# Mutating a nanobody against an Acidobacteriota cupin

A proline, the only residue whose side chain closes back onto its own backbone, sits in a loop of this cupin from Acidobacteriota. That loop and the neighboring strands form the site for a designed nanobody. All structures and outcomes here were computed from models of the interface, not measured.

Target sequence: MQNIEFIGTLELGGEISAVENKNARQLFNGVRRQIMEVTLSGEAVLPKHKAAEPITVLCLAGKGVFLAGEELQEEQILETGTLITLEANVPHEVIAKPGLRILVTKFKQDQS

Starting nanobody: EVQLVESGGGLVQAGGSLRLSCVASGIDLENHLIAWYRQPPGNERDWVATISKDKISYADSVKGRFTVSRDNAKNTLYLQMNSLEPEDTATYYCWDFDEFIWGQGTLVTVSS

Predicted complex (target, then binder):
């Protein structure tokens, strides 16, 4: 049994394209957690949505705004190194200003 | 269990049209942030379009040619692709930003 799975060395910082895009790259998908790298460029927005499980968000590059709550009334500025956590089922919206790369980990419940 | 199943891919000549379907189970698509992505052979997945309850957005490369729509009674997302070009050749996937889940993909081949 191998206990360590090497996902890769993630780049911190760096330039993000000015062309509007919403790139989503799955880095890991396991029984208890899933890790995604999301890049929003060109002032792209992930409109209000929510996850059924809690998540963490680490900003790897760029700048943006993370909005949360039923009325999107909570605001957190994202810049390289910003780390936040969000409880399950909390609506949120992510806005690139103008480009943002984030690492999102979703913590799954046991599905046995 | 949440599942997304794409269909409607095939071989089409340049200038032609295809309509792709993404049928969801385990969720109501109306309330989720869903996207179409495509993966050209030998390349990474590229964003095509995103639909939320209130907003639809498109990548610049497909604006005016591709249209996203949703049939809530059938829990199905559609991608209408017109004026197809060889560069549109790819496996097309739907993605749920709320559930962090991909479909299996459907292959579109556009010949000259």
């Amino acid at each position: 049994m191998q206990n360590i799975e090497f996902i890769g060395t993630l780049e911190l910082g760096g330039e993000i394209s000015a062309v509007e895009n919403k790139n989503a790259r799955q880095l890991f998908n396991g029984v208890r957690r899933q890790i995604m790298e999301v890049t929003l460029s060109g002032e792209a927005v992930l409109p209000k949505h929510k996850a059924a499980e809690p998540i963490t968000v680490l900003c790897l590059a760029g700048k943006g705004v993370f909005l949360a709550g039923e009325e999107l009334q909570e605001e957190q500025i994202l810049e390289t190194g910003t780390l936040i956590t969000l409880e399950a089922n909390v609506p949120h919206e992510v806005i690139a200003k103008p480009g943002l790369r984030i690492l999102v980990t979703k913590f799954k419940q046991d599905q046995s | 269990e949440v599942q997304l199943v794409e269909s409607g891919g095939g071989l089409v000549q340049a200038g032609g049209s295809l309509r792709l379907s993404c049928v969801a189970s385990g969720i109501d698509l109306e309330n989720h942030l869903i996207a179409w992505y495509r993966q050209p052979p030998g390349n990474e997945r590229d964003w095509v379009a995103t639909i939320s309850k209130d907003k639809i957005s498109y990548a610049d490369s497909v604006k005016g040619r591709f249209t996203v729509s949703r049939d809530n009674a059938k829990n199905t997302l559609y991608l209408q692709m017109n004026s197809l070009e060889p560069e549109d050749t790819a496996t097309y996937y739907c993605w749920d930003f709320d559930e962090f889940i991909w479909g299996q993909g459907t292959l579109v081949t556009v010949s000259s």

Numbering is sequential along each chain, and mutations are always in the nanobody. Each variant was compared with the current lead, initially the starting design.

In that design, CDR1 and CDR2 met the target loop around Pro47, while framework residues Tyr37 and Trp47 lay against the target's Lys22. CDR3 reached from the loop across the strands.

## Gln33 and His99

With glutamine in place of Leu33 in CDR1 and histidine in place of Glu99 in CDR3, predicted affinity was far lower. Leucine had packed against the target's Leu46, Pro47 and His49, while glutamate had lain near its like-charged Glu53. The variant could not be docked reliably, and neither mutation can be blamed individually.

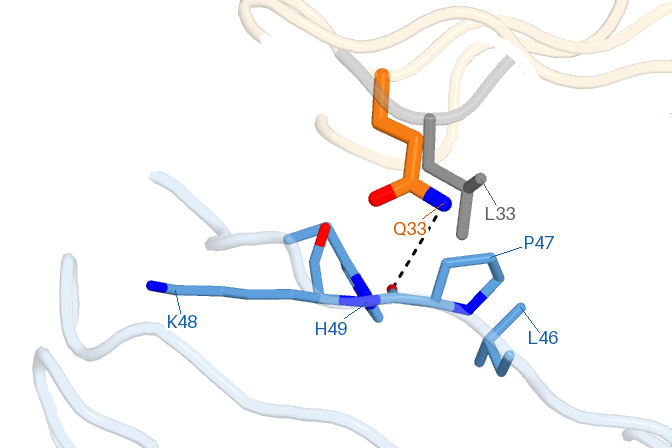
Glutamine in place of Leu33 near target Leu46, Pro47 and His49, with the old side chain gray, the new one orange and the target's residues blue. Only one of the repeated predictions is pictured each time, with dashes for its possible hydrogen bonds; the discussion ignores those that don't recur across predictions.

## Gly97

Glycine in place of Phe97 in CDR3 was strongly disfavored by the calculation. The ring had rested on the target's Leu46, and without it no dependable binding mode emerged. Glycine probably both removed nonpolar contact and loosened the loop.

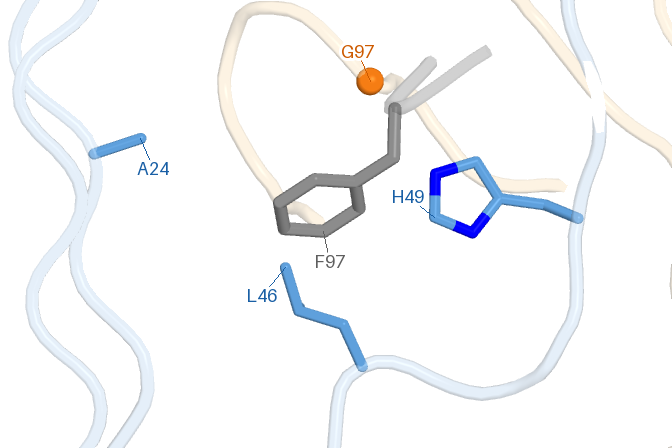
Glycine in place of Phe97, with target Ala24, Leu46 and His49.

## Trp50

Tryptophan in place of Thr50 in CDR2 gave a much poorer predicted binder. Threonine had only grazed the target's Lys22, whereas tryptophan pressed against both Lys22 and Leu46. The added contact does not explain the loss, though the large ring may have crowded the interface.

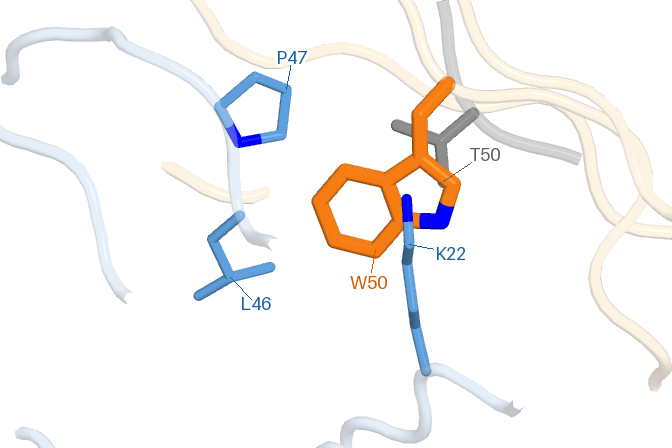
Tryptophan in place of Thr50, with target Lys22, Leu46 and Pro47.

## Ser98

With serine in place of Asp98 in CDR3, the modelled interaction got stronger. Aspartate had simply leaned on the target's Lys50, but serine hydrogen-bonded to that residue's backbone, and the neighboring Phe97 gained contact with the target's Ala24. A neutral hydrogen-bond donor may suit this spot better than a carboxylate. This variant became the current lead.

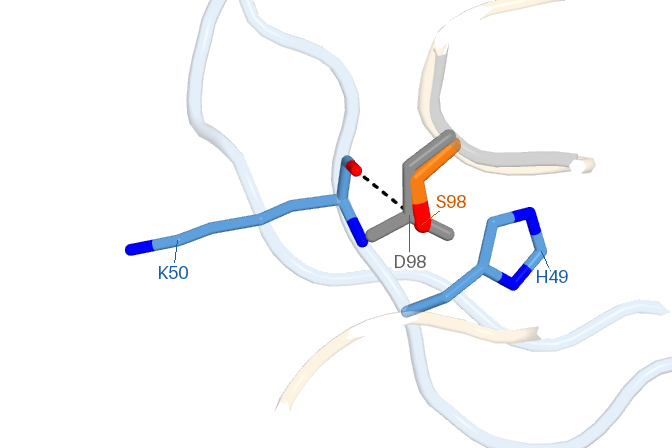
Serine in place of Asp98, with target His49 and Lys50.

## Tyr97 and Tyr100

Tyrosine in place of both Phe97 and Phe100 in CDR3 lowered predicted affinity. Tyr97 kept the target's Leu46 but lost its Ala24. Tyr100 still lay on the target's Met36, Val104 and Lys106 and kept a backbone hydrogen bond to Gln34, but no longer packed against that glutamine. Either added hydroxyl could have disturbed the fit.

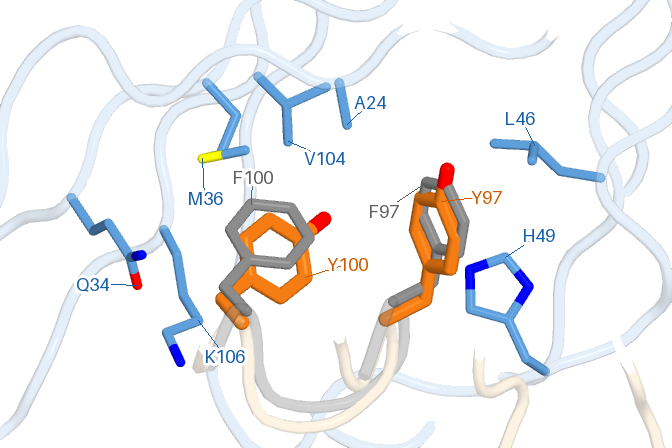
Tyrosine in place of Phe97 and Phe100, with target Ala24, Gln34, Met36, Leu46, Val104 and Lys106.

## Thr33

The modelled interaction got much weaker with threonine in place of Leu33. The shorter, more polar side chain only brushed the target's Lys22, Leu46 and Pro47. The nanobody's Trp95 gained the target's Ala24, but CDR2 lost Lys55's contact with Pro47 and Ser57's hydrogen bond to Lys22. Leucine therefore seemed to help seat the neighboring loop too.

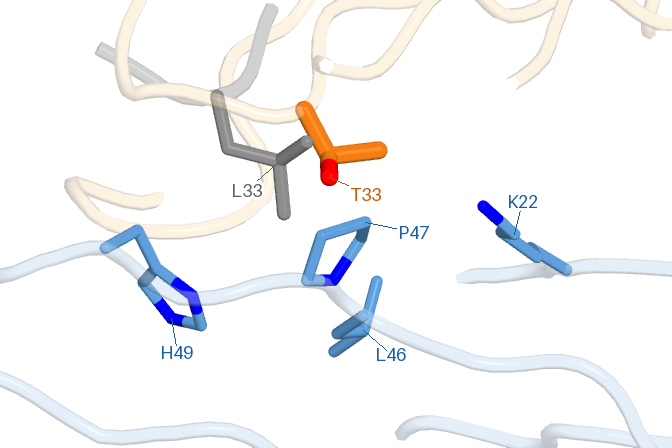
Threonine in place of Leu33, with target Lys22, Leu46, Pro47 and His49.

## Trp33

Tryptophan in place of Leu33 was heavily disfavored by the calculation. Leucine's fit against the target loop gave way to an uncertain placement of the nanobody. Hydrophobicity alone was apparently insufficient, and the rigid indole was probably too large.

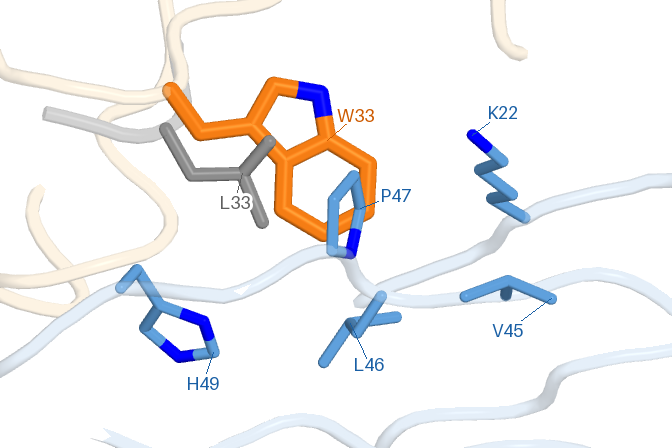
Tryptophan in place of Leu33, with target Lys22, Leu46, Pro47 and His49.

## His33 and Asp52

Histidine in place of Leu33, together with aspartate in place of Ser52 in CDR2, made a far poorer predicted binder. Both original residues had touched the target's Pro47, and the variant found no convincing orientation. A polar ring and a charge may both be awkward beside proline's hydrocarbon surface, but their effects were not separated.

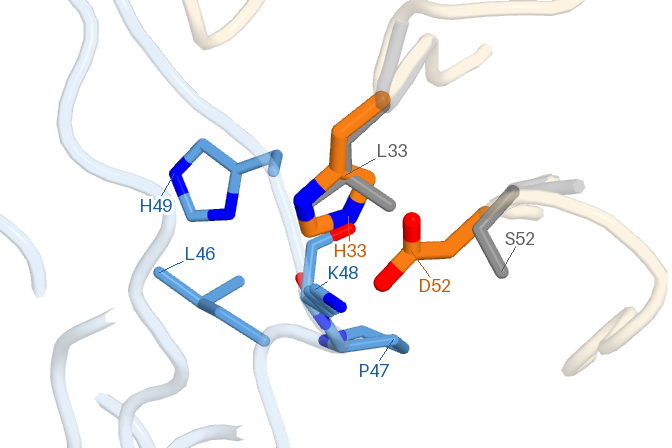
Histidine in place of Leu33 and aspartate in place of Ser52, laid onto the earlier design's pose near target Leu46, Pro47 and His49.

## Tyr100

Predicted affinity was lower with tyrosine in place of Phe100 alone. Packing against the target's Gln34 disappeared again, and the unchanged Phe97 lost the target's Ala24. This mutation was thus enough to reproduce the double tyrosine variant's lost contacts, perhaps because its hydroxyl shifted CDR3.

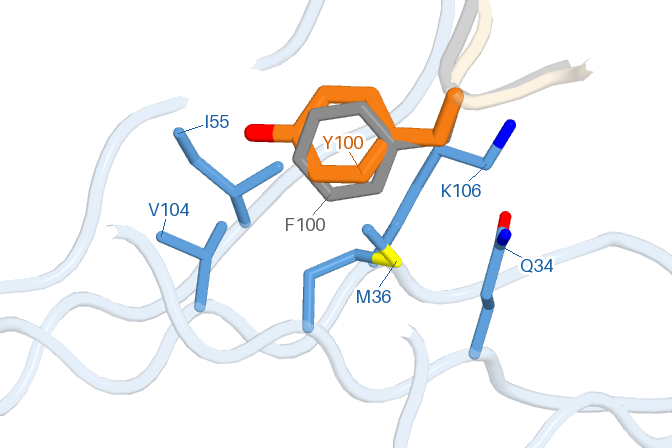
Tyrosine in place of Phe100, with target Gln34, Met36, Val104 and Lys106.

## Trp97 and Met100

Tryptophan in place of Phe97, with methionine in place of Phe100, was favored by the calculation. The larger ring kept the target's Ala24 and Leu46 and also reached its Val38. Flexible, nonpolar methionine preserved phenylalanine's contacts, including those with the target's Gln34. Fuller coverage of the hydrophobic patch is a plausible reason, though neither mutation was tested alone. Both joined Ser98 in the current lead.

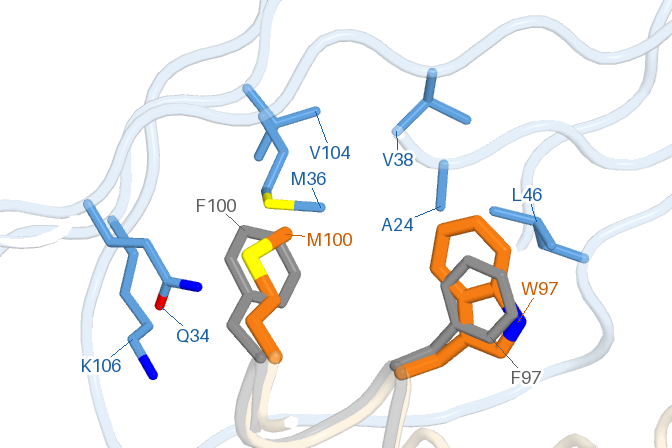
Tryptophan in place of Phe97 and methionine in place of Phe100, with target Ala24, Gln34, Met36, Val38, Leu46, Val104 and Lys106.

## Trp50 and Lys97

With tryptophan in place of Thr50 and lysine in place of Trp97, predicted affinity fell steeply. No trustworthy complex emerged. Lysine exchanged the ring covering the target's Ala24, Val38 and Leu46 for a charged chain, which is costly to bury. However, Trp50 had already been damaging by itself, so lysine's share is unknown.

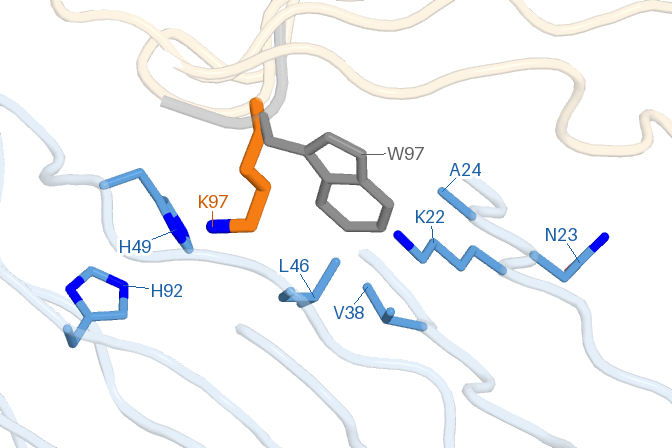
Lysine in place of Trp97, with target Ala24, Val38 and Leu46.

## Glu33 and Phe97

Glutamate in place of Leu33, plus phenylalanine in place of Trp97, made the modelled interaction far weaker. Both original side chains had met the target's Leu46, and the variant's position was unresolved. Since earlier leads had accommodated Phe97, the new charge was the likelier cause.

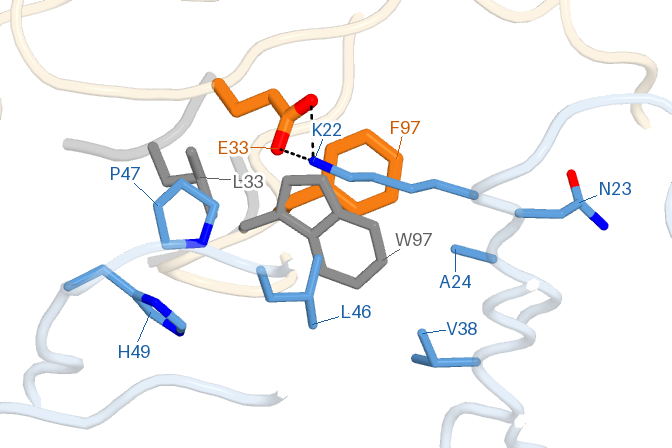
Glutamate in place of Leu33 and phenylalanine in place of Trp97, with target Ala24, Val38, Leu46, Pro47 and His49.

## Pro52

Proline in place of Ser52 yielded a poorer predicted binder. It touched the target's Pro47 as serine had, but the nanobody's Lys55 lost that contact. Proline's constrained backbone may have reshaped the CDR2 turn.

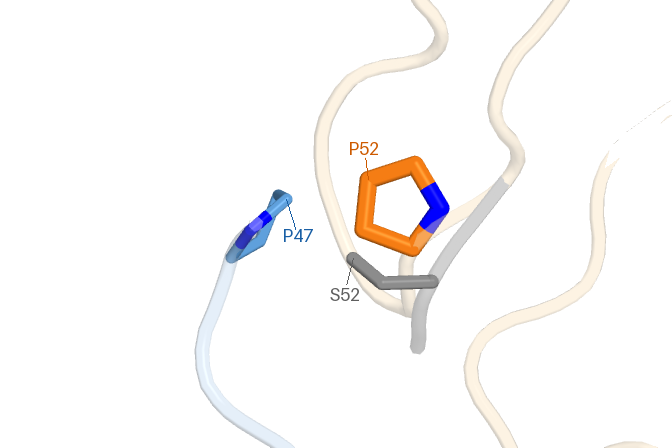
Proline in place of Ser52, with target Pro47.

## Trp55

The calculation disfavored tryptophan in place of Lys55 in CDR2. Both side chains lay against the target's Pro47, so the extra bulk found no new partner. The contacts leave the decline unexplained.

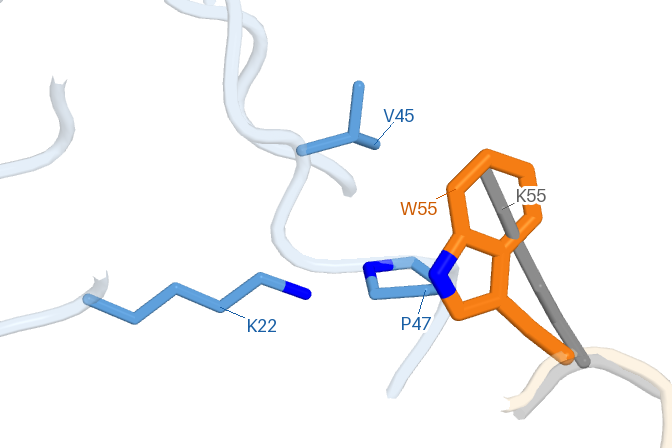
Tryptophan in place of Lys55, with target Lys22, Val45 and Pro47.

## Ser55 and Thr99

Serine in place of Lys55 and threonine in place of Glu99 together gave much lower predicted affinity. Serine scarcely reached the target's Pro47. Threonine kept the backbone hydrogen bond to the target's Lys106 and removed the like-charge pairing with its Glu53. Any relief of repulsion was apparently outweighed, although the loss cannot be assigned to either mutation.

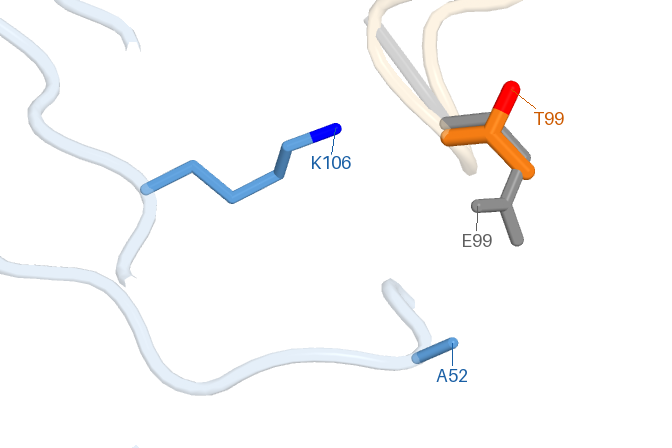
Threonine in place of Glu99, with target Ala52 and Lys106.

## Tyr55

Tyrosine in place of Lys55 left predicted affinity about the same. It maintained packing against the target's Pro47 and added a hydrogen bond to its Lys22. Such a bond may gain little when both partners could otherwise bond to water. The current lead kept lysine.

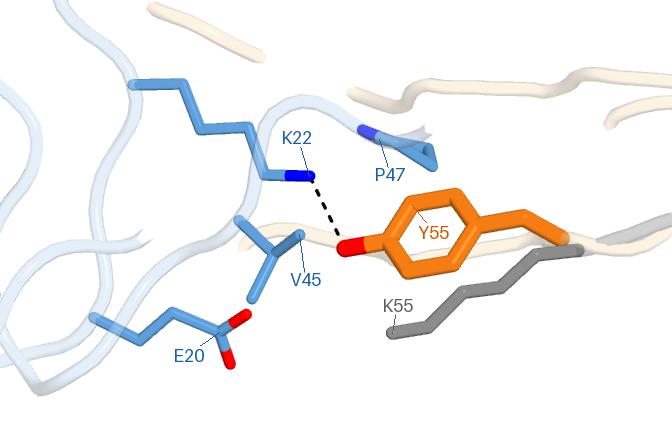
Tyrosine in place of Lys55, with target Glu20, Lys22, Val45 and Pro47.

## Asp33

With aspartate in place of Leu33, the nanobody was a far poorer predicted binder. Aspartate abandoned the target loop for a salt bridge with the target's Lys22. The framework's Tyr37 moved its hydrogen bonding from that lysine to the target's Asn23 and Ala24, while Trp47 lost the target's Asn21 and Lys22. The salt bridge seemingly could not repay the lost packing.

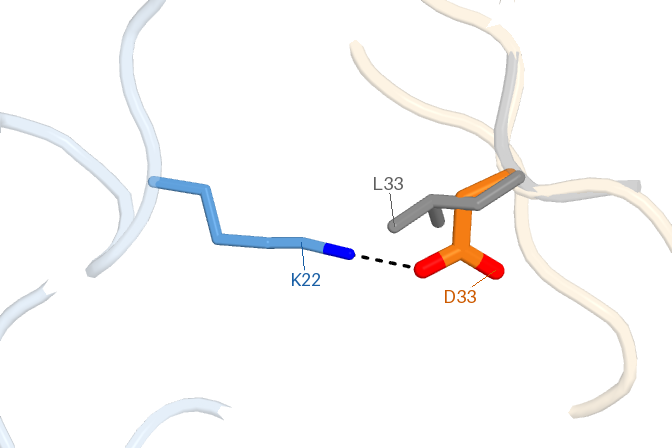
Aspartate in place of Leu33 beside target Lys22, with the old binder laid onto the new pose.

## Asn98

The modelled interaction was essentially unchanged by asparagine in place of Ser98. This neutral donor kept the hydrogen bond to the backbone of the target's Lys50 and added packing there, while the nanobody's Lys55 lost the target's Pro47. Serine stayed in the current lead.

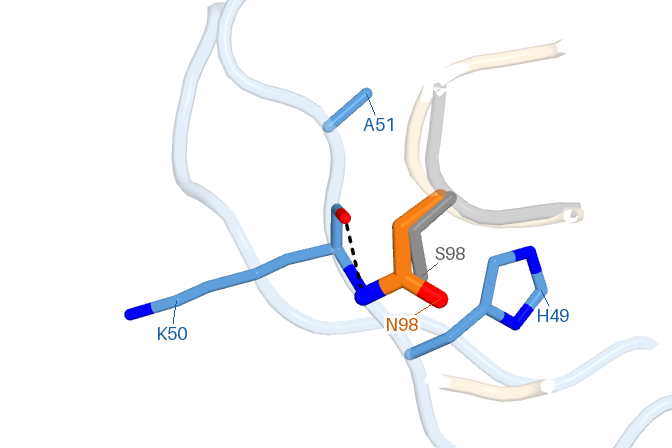
Asparagine in place of Ser98, with target His49, Lys50 and Ala51.

## Thr33 and Ala98

Threonine in place of Leu33, combined with alanine in place of Ser98, was sharply disfavored by the calculation. Threonine made no lasting contact, and alanine traded the hydrogen bond to the target's Lys50 for packing on its His49. The framework's Trp47 also lost the target's Glu20, Asn21 and Lys22. Thr33 alone had already cost heavily, leaving alanine's effect uncertain.

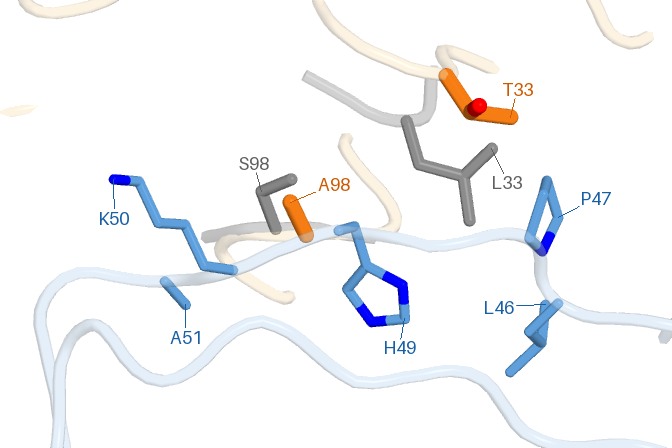
Threonine in place of Leu33 and alanine in place of Ser98, with target Leu46, Pro47, His49 and Lys50.

## The overall best design

The best design carried Trp97, Ser98 and Met100, all in CDR3. Its interface was modelled confidently, and its predicted affinity was far higher than that of the starting nanobody.

Final nanobody: EVQLVESGGGLVQAGGSLRLSCVASGIDLENHLIAWYRQPPGNERDWVATISKDKISYADSVKGRFTVSRDNAKNTLYLQMNSLEPEDTATYYCWDWSEMIWGQGTLVTVSS

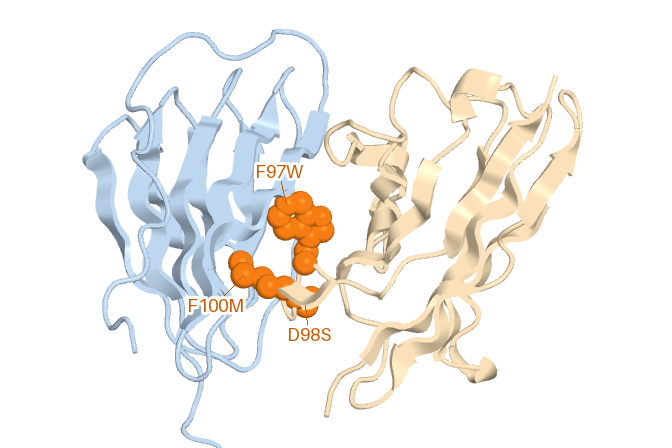
The whole final complex, with the target pale blue, the binder pale orange and the side chains that differ from the start as orange spheres.

## What this target wants from a binder

The predictions favor leucine at binder position 33, against the target's Leu46, Pro47 and His49. Every variant replacing it fared far worse, whether the substitute was smaller, larger, polar or charged.

In CDR3, they favor a large aromatic at 97 over the target's Ala24, Val38 and Leu46, paired with a nonpolar side chain at 100 against its Gln34, Met36, Val104 and Lys106. Tryptophan with methionine was the best pairing tried. Position 98 suits a small neutral donor, serine or asparagine, that can bond to the backbone of the target's Lys50.

In CDR2, the models favor keeping Ser52 and either lysine or tyrosine at 55 beside the target's Pro47. The framework's Tyr37 and Trp47 were never mutated, but loss of their contacts around the target's Lys22 accompanied steep predicted declines.

The calculations argue against tryptophan at 50 or 55, proline at 52, glycine at 97 and tyrosine at 100, and against giving up close nonpolar packing to gain a salt bridge.